A binder for this site has to cover exposed nonpolar side chains while accommodating the charged and polar groups around them, which give up water when the proteins meet. The target is a virulence factor domain-containing protein from Acidimicrobiia, possibly just one domain of it, and the binder is a 73-residue helical minibinder.

Target sequence: MPRNRNPQLIVIYWRDIPSQVNGASGSEKHQVLLKPRFEKAIDRAAMTAGLTQASDYVNEWRRETQPAHGDIAAAAQALAAELEAAFPLTVLDEYVATGGFAPPTSHQPSSRSNGVQP

Starting binder sequence: NEARRAFRFLMLRDDEVLELIKEVVKIVLSSGDEEEALKKFEKLFKENSDDPELYEYLLEFFRAVWEEKRANQ

Predicted structure:
């Protein structure tokens, strides 16, 4: 049942917070760790969620696979850059507050917040 | 926490071991007897790898999670 021929990217998440992007194609492997703020946010989110035991903490990690196009190393770096741009500290703080899940306000068409707020 | 540290070393080695790590946790949580859990761990490892370095790191993780479970009882 070999399915290792197709190039792919793997994003490593703790709940909804990304941690790293890996690329795989045949025997080629590539790893891109996201900047340290991501690991720090994951640690803070686990504390918020009360997951102090490793057995519970580890269970929330997962790998998400997607097809890749072109140069695997470049594709992994590009996806990592996209994730870093999508998760400034202000967004990560919201994920921390929910214990690692995307907050409900990320669904709202509310704005980029350059207006007056309640 | 010794179990989190062991987990971090394993993930830095290879992300593909994540599924194996989760199976180790399942063995620990589902077993009431350490000797029985260790036998299940040995079988799991032999079915998935012959790398003695990975074995030592996974065993370290197994023992750390087992001790964490005992400490919480």
């Amino acid at each position: 049942m070999p399915r290792n021929r197709n190039p792919q990217l793997i994003v490593i998440y703790w709940r909804d917070i990304p941690s790293q992007v890996n690329g795989a194609s045949g025997s080629e492997k590539h790893q891109v760790l996201l900047k340290p703020r991501f690991e720090k946010a994951i640690d803070r989110a686990a504390m918020t969620a009360g997951l102090t035991q490793a057995s519970d903490y580890v269970n929330e990690w997962r790998r998400e696979t997607q097809p890749a196009h072109g140069d695997i190393a470049a594709a992994a770096q590009a996806l990592a850059a996209e994730l870093e741009a999508a998760f400034p500290l202000t967004v990560l703080d919201e994920y921390v507050a929910t214990g690692g899940f995307a907050p409900p306000t990320s669904h709202q068409p509310s704005s980029r917040s350059n207006g007056v707020q309640p | 926490n010794e179990a989190r540290r062991a987990f971090r070393f394993l993930m830095l080695r290879d992300d593909e071991v994540l599924e194996l790590i989760k199976e180790v946790v399942k063995i620990v949580l589902s077993s009431g007897d350490e000797e029985e859990a260790l036998k299940k761990f040995e079988k799991l490892f032999k079915e998935n790898s012959d790398d003695p370095e990975l074995y030592e790191y996974l065993l370290e993780f197994f023992r750390a999670v087992w001790e964490e479970k005992r400490a919480n009882q």

All structures here are predicted, and effects on binding are computed from them rather than measured. Each candidate is made from, and compared with, the best design so far, called the template. Edited residues always belong to the binder.

## L18F and E68K

L18, in helix 2, lies against the target's W61, R62 and R63. E68, in helix 4, touches the target's Q53 and A54 and hydrogen-bonds to the backbone of A54 and S55. Do L18F and E68K together hurt or help binding?

They hurt badly, in the prediction. F18 keeps the same neighbors, but K68 has no lasting contact and the binder shifts. Lysine cannot accept hydrogen bonds as glutamate does, which may explain the loss, though the bulkier F18 could share the blame.

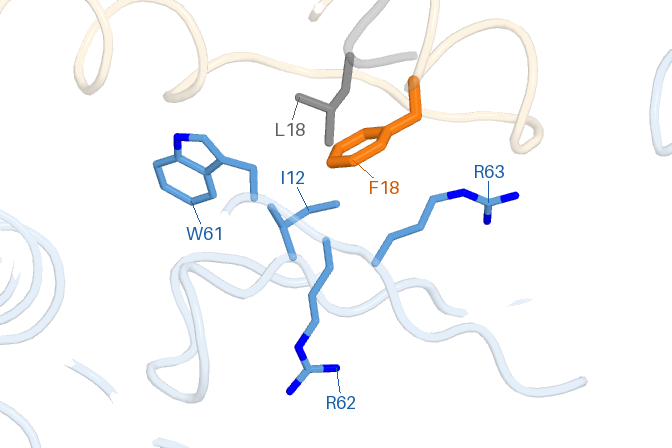
L18F beside the target's W61, R62 and R63, with the old side chain gray, the new one orange and target residues blue. The close-ups each come from a single predicted structure, whose polar contacts are dashed; only those that persist from model to model count as bonds in the text.

## R4I and R13K

In helix 1, R4 rests on the target's A54 and Y57, while R13 has no regular partner. Would R4I with R13K compromise the binder's hold?

Unlikely; the hold is predicted to tighten, and both edits enter the template. I4 touches the same residues, K13 stays free, and the binder's E16 gains a salt bridge to the target's R5. Isoleucine plausibly suits this nonpolar patch better than arginine, but neither edit is tested alone.

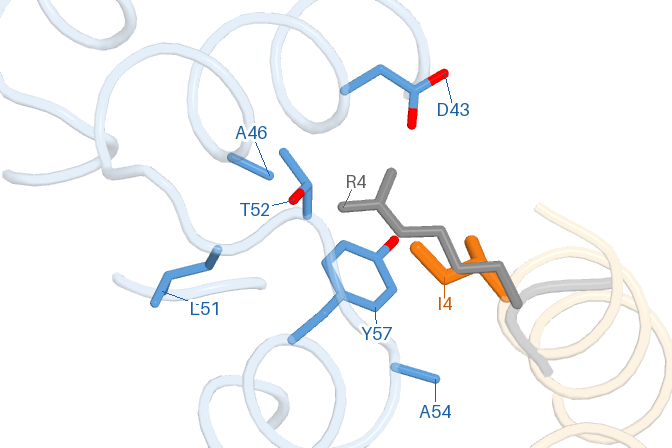
R4I near the target's A54 and Y57.

## D15G

D15, early in helix 2, touches the target's I12, hydrogen-bonds to N22 and forms a salt bridge with R63. Is the D15G variant predicted to improve on the template?

No, it is a long step backward. G15 only grazes the target's Q20, N22 and Q31, and the binder's L12, E16 and K22 also lose contacts. In this setting, nothing appears to make up for the aspartate's polar interactions.

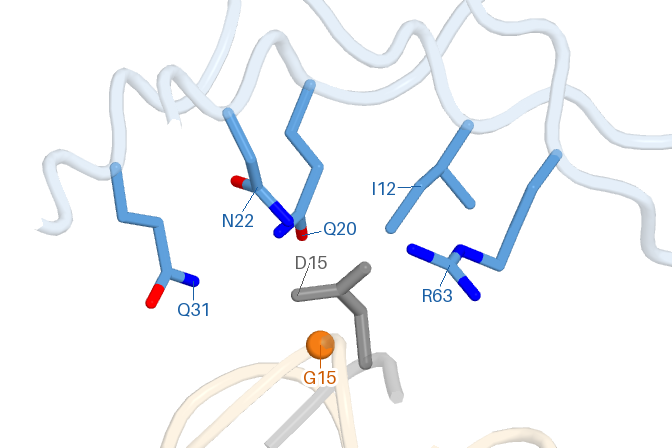
D15G among the target's I12, Q20, N22, Q31 and R63.

## N1E, D15S and E16K

N1 hydrogen-bonds to the backbone of the target's T52, D15 engages its I12, N22 and R63, and E16 pairs with its R3 and R5. What would you expect from N1E, D15S and E16K together?

Expect much weaker binding. The prediction finds no reliable placement for the binder, so new contacts cannot be read. Removing acids that face arginines, and making one a lysine, is a plausible cause.

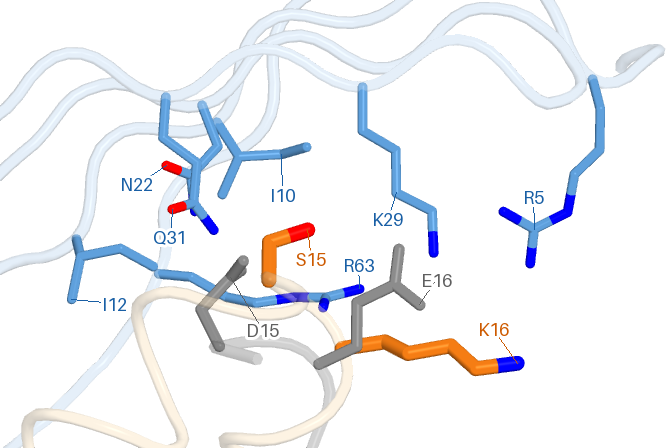
D15S and E16K near the target's R5, I12, N22, K29 and R63.

## D14N

D14, in the loop between helices 1 and 2, forms a salt bridge with the target's K29. Is the design a worse binder after D14N?

Yes, it is predicted to bind worse. N14 finds no stable partner, and the binder's L12 loses its backbone hydrogen bond to the target's Q31. Asparagine is about the size of aspartate but neutral, so the charge is probably what counts.

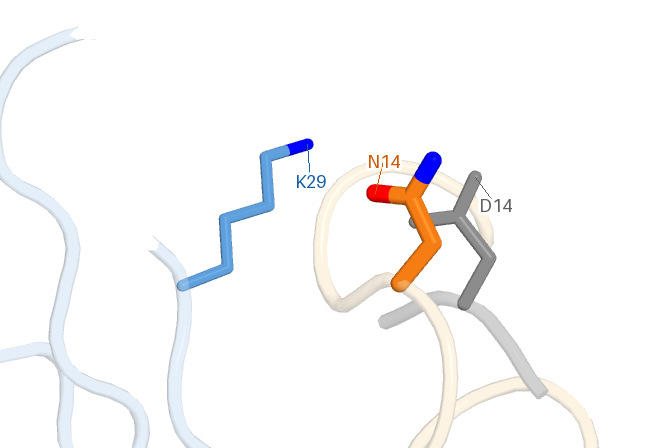
D14N beside the target's K29.

## L12N and D14N

L12, near the end of helix 1, touches the target's L33 and bonds through its backbone to Q31; D14 pairs with the target's K29. Does L12N with D14N weaken or strengthen binding?

It weakens predicted binding. N12 keeps the backbone bond but leaves the target's L33, and N14 merely brushes K29. The missing salt bridge could account for this, so the effect of L12N is unclear.

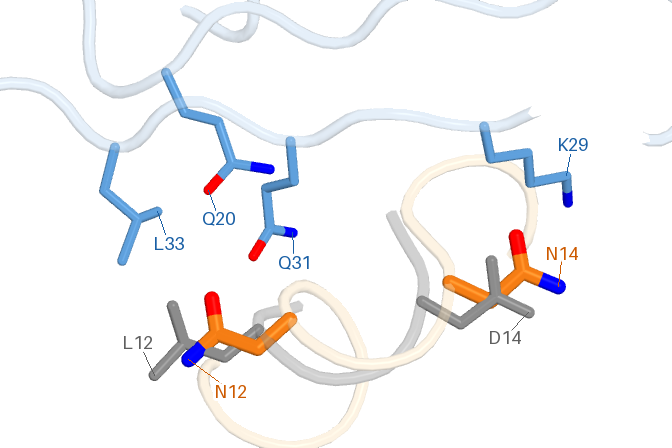
L12N and D14N near the target's K29, Q31 and L33.

## L12N, D14N and E19D

L12 meets the target's Q31 and L33, D14 meets its K29, and E19 in helix 2 has no consistent partner. Does combining L12N, D14N and E19D hurt or help?

It hurts greatly, according to the model. N12 keeps only its backbone bond and N14 is unpaired. D19 gains a salt bridge to the target's R63, while the binder's L18 loses touch with that arginine. The shorter acid may win its ion pair at the expense of packing.

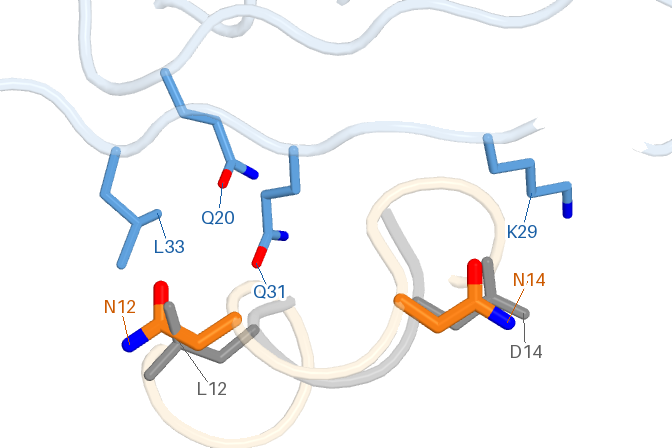
L12N and D14N with the target's Q20, K29, Q31 and L33.

## L12N, D15G and L29Q

L12 contacts the target's Q31 and L33, D15 its I12, N22 and R63, and L29, in helix 2, its S55. Would L12N, D15G and L29Q together compromise the hold?

Unlikely; the computed hold tightens, and all three edits are carried forward. N12 touches the target's L33, G15 skims I12, Q20, N22 and Q31, and Q29 lies lightly against S55 and N59. The binder's M11 gains backbone hydrogen bonds to the target's Q20 and Q31.

Glycine may let the main chain settle closer to the target's strands. Yet D15G alone does badly, so any such benefit seems to depend on the accompanying edits.

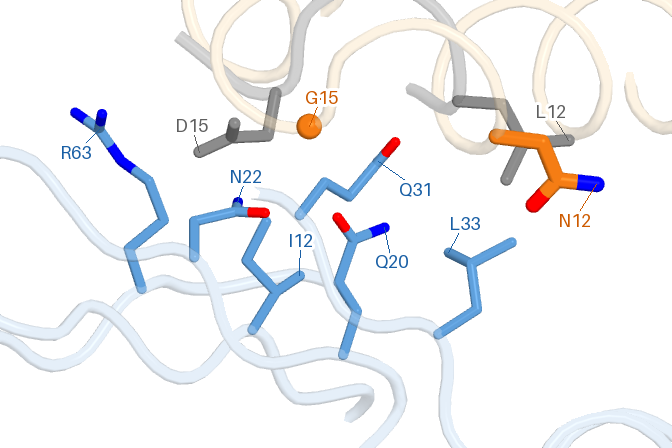
D15G and L12N near the target's I12, Q20, N22, Q31 and L33.

## G15M

G15 makes only glancing contact with the target's I12, Q20, N22 and Q31. Is G15M predicted to be an improvement?

No, it is a major setback. M15 reaches the target's I10 and N22, but the binder's M11 loses its backbone bond to Q20, and its D14 and E16 lose salt bridges to the target's K29. The long side chain probably props this part of the interface open.

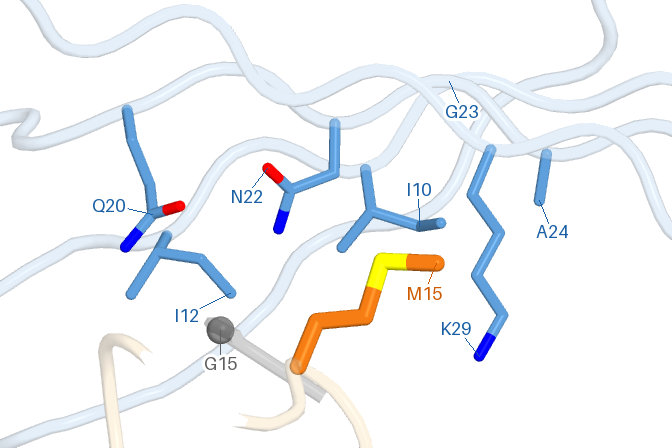
G15M beside the target's I10, I12, Q20, N22 and K29.

## F7Y and Q29K

F7, in helix 1, nestles against the target's Y57, V58 and W61, while Q29 just reaches its S55 and N59. What would you expect from F7Y with Q29K?

Expect far weaker binding. Y7 adds a hydrogen bond to the target's W61, and the new lysine pairs with its D56. However, the binder's I4 comes away from the target's A54 and Y57, and E16 loses its salt bridge. The new polar contacts may pull the binder out of position, though either edit could be responsible.

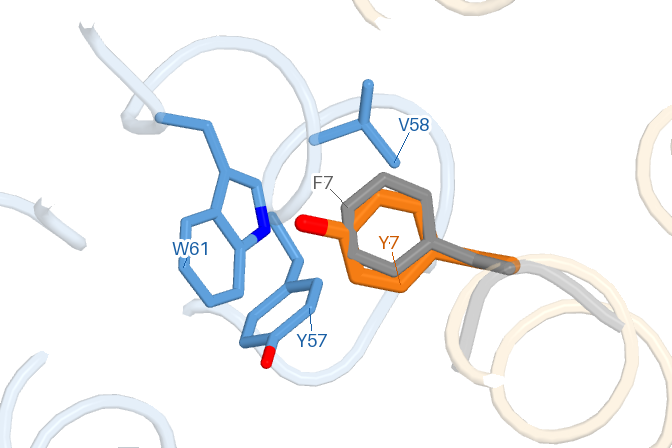
F7Y against the target's Y57, V58 and W61.

## F7M

The ring of F7 sits against the target's Y57, V58 and W61. Is the design a worse binder after F7M?

Yes, its modelled binding is worse. M7 retains those neighbors, and the binder's M11 and I21 gain contact with the target's W61 and V58, respectively. A flat, rigid ring likely fits this partly aromatic surface better than a flexible chain.

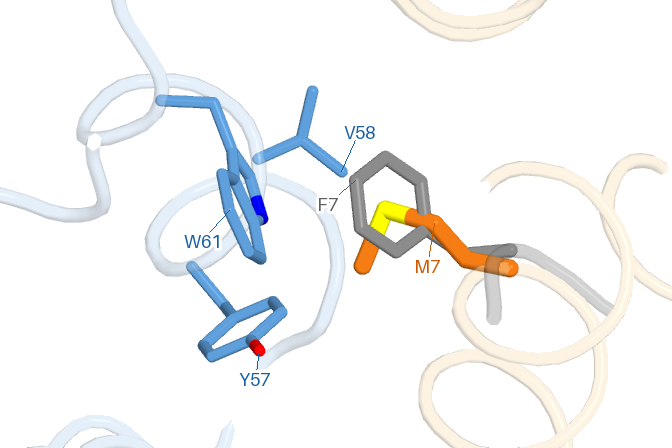
F7M against the target's Y57, V58 and W61.

## F7E, D14N and E16D

F7 covers the target's Y57, V58 and W61, and both D14 and E16 pair with its K29. Do F7E, D14N and E16D weaken or strengthen binding?

They weaken it sharply in the prediction. D16 keeps the salt bridge, but N14 only grazes the target's Q31. E7 stays in place and hydrogen-bonds to the target's W61, while the binder's L18 and F61 lose contact with R62 and V58, respectively. Burying a charge on a nonpolar patch probably adds to the cost of D14N.

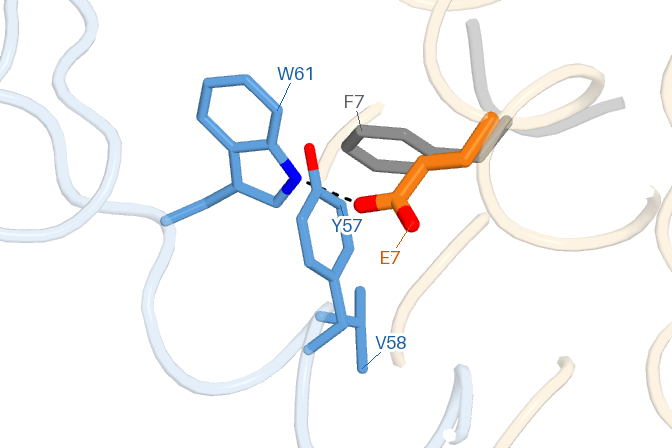
F7E against the target's Y57, V58 and W61.

## A64L

A64, in helix 4, makes no sustained contact with the target. Does A64L hurt or help?

It helps predicted binding, and the template takes it up. L64 has no sustained contact either, so the interface contacts do not explain the gain. Leucine might improve packing within the binder.

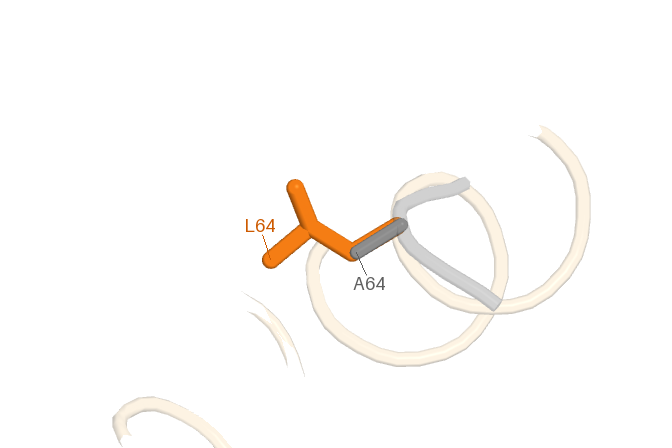
A64L, with no target residue close enough to be drawn.

## G15A

G15 lightly touches the target's I12, Q20, N22 and Q31. Would G15A compromise the hold?

Yes, severely, by the prediction. A15 just brushes the target's I12 and N22, and the binder's I21 gains contact with V58. The contacts explain little, but this template may lack room for even a methyl group, or need a backbone shape that favors glycine.

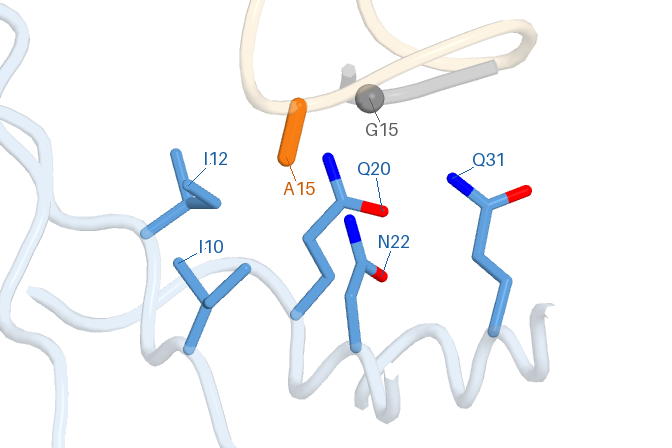
G15A near the target's I12, Q20, N22 and Q31.

## E19R, F61N and N72Y

E19 now leans on the target's R63. In helix 4, the binder's F61 touches the target's V58, and N72 hydrogen-bonds to its Q53. Are E19R, F61N and N72Y together predicted to be an improvement?

No, they fall far behind, and the binder has no dependable modelled position. Placing arginine beside arginine, removing a hydrophobic ring and replacing a hydrogen-bonding amide could each contribute.

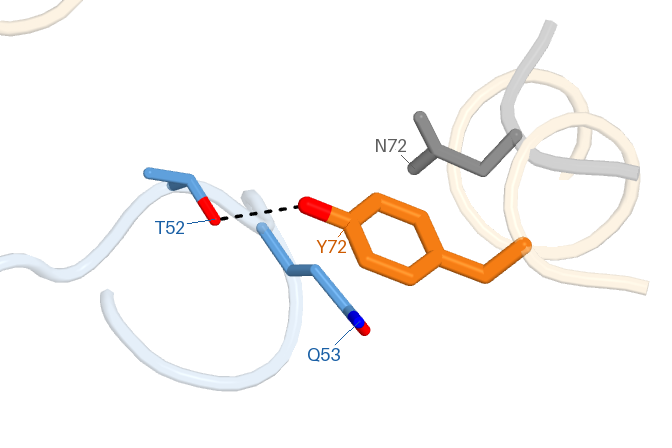
N72Y near the target's T52 and Q53.

## D14Q and K22V

D14 pairs with the target's K29. K22, in helix 2, lies along the target's N59 and hydrogen-bonds to the backbone of W61. What would you expect from D14Q with K22V?

Expect much weaker binding. Q14 only skims the target's Q31 and V22 its V58, although the binder's E19 gains a salt bridge to R63. The likely cost is shared: glutamine lacks the charge, and valine lacks lysine's reach and hydrogen-bond donor.

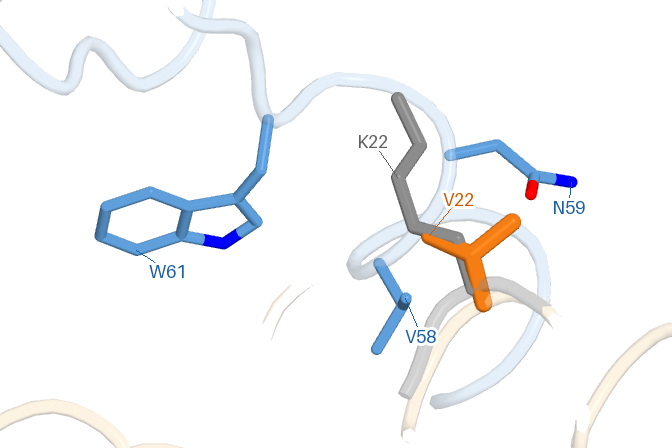
K22V near the target's V58, N59 and W61.

## D14N and V17A

D14 holds the target's K29, while V17, in helix 2, has no regular target partner. Is the design a worse binder after D14N and V17A?

Yes, it is predicted to bind worse. N14 scarcely reaches the target's Q31, A17 stays free, and the binder's L18 regains contact with R63. The lost salt bridge again seems sufficient explanation.

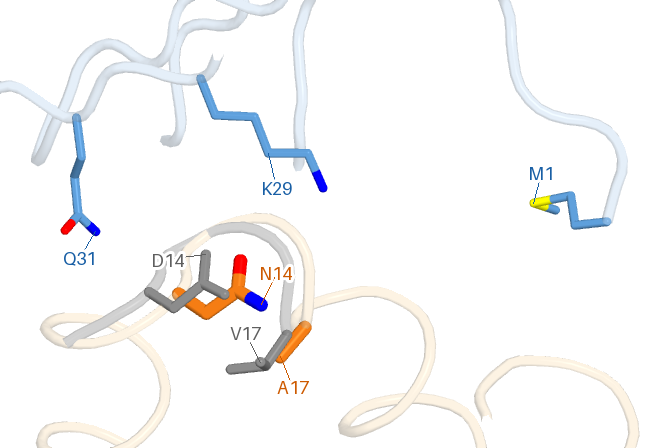
D14N and V17A near the target's K29 and Q31.

## What the target wants

The best design carries R4I, L12N, R13K, D15G, L29Q and A64L. It is predicted to bind far better than the start, with a confidently modelled interface.

Its sequence: NEAIRAFRFLMNKDGEVLELIKEVVKIVQSSGDEEEALKKFEKLFKENSDDPELYEYLLEFFRLVWEEKRANQ

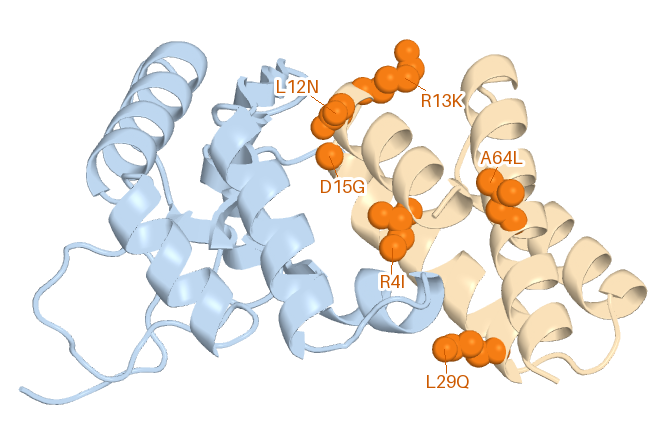
The whole final complex, with the target pale blue, the binder pale orange and side chains that differ from the start as orange spheres.

The predictions favor nonpolar cover for the target's A54, Y57, V58 and W61, supplied by the binder's I4, F7, L18, V25 and F61. At position 7, phenylalanine does better than methionine, and neither candidate with a polar group there fares well.

Around that patch, they favor an acid at binder position 14 facing the target's K29, supported by E16. The binder's K22 and E68 offer a long donor and an acceptor to the target's backbone at W61 and A54, though both are changed only alongside other edits. The binder's R8 pairs with the target's E39 and D43, but its importance is untested.

Position 15 depends on context. Aspartate is favored over glycine alongside the binder's L12 and L29, whereas glycine works with N12 and Q29, where the backbone of M11 bonds to the target's Q20 and Q31. Leucine is favored at position 64 despite making no lasting target contact.

The predictions argue against neutralizing position 14, enlarging G15 in this arrangement, and trading established packing for a new salt bridge or hydrogen bond.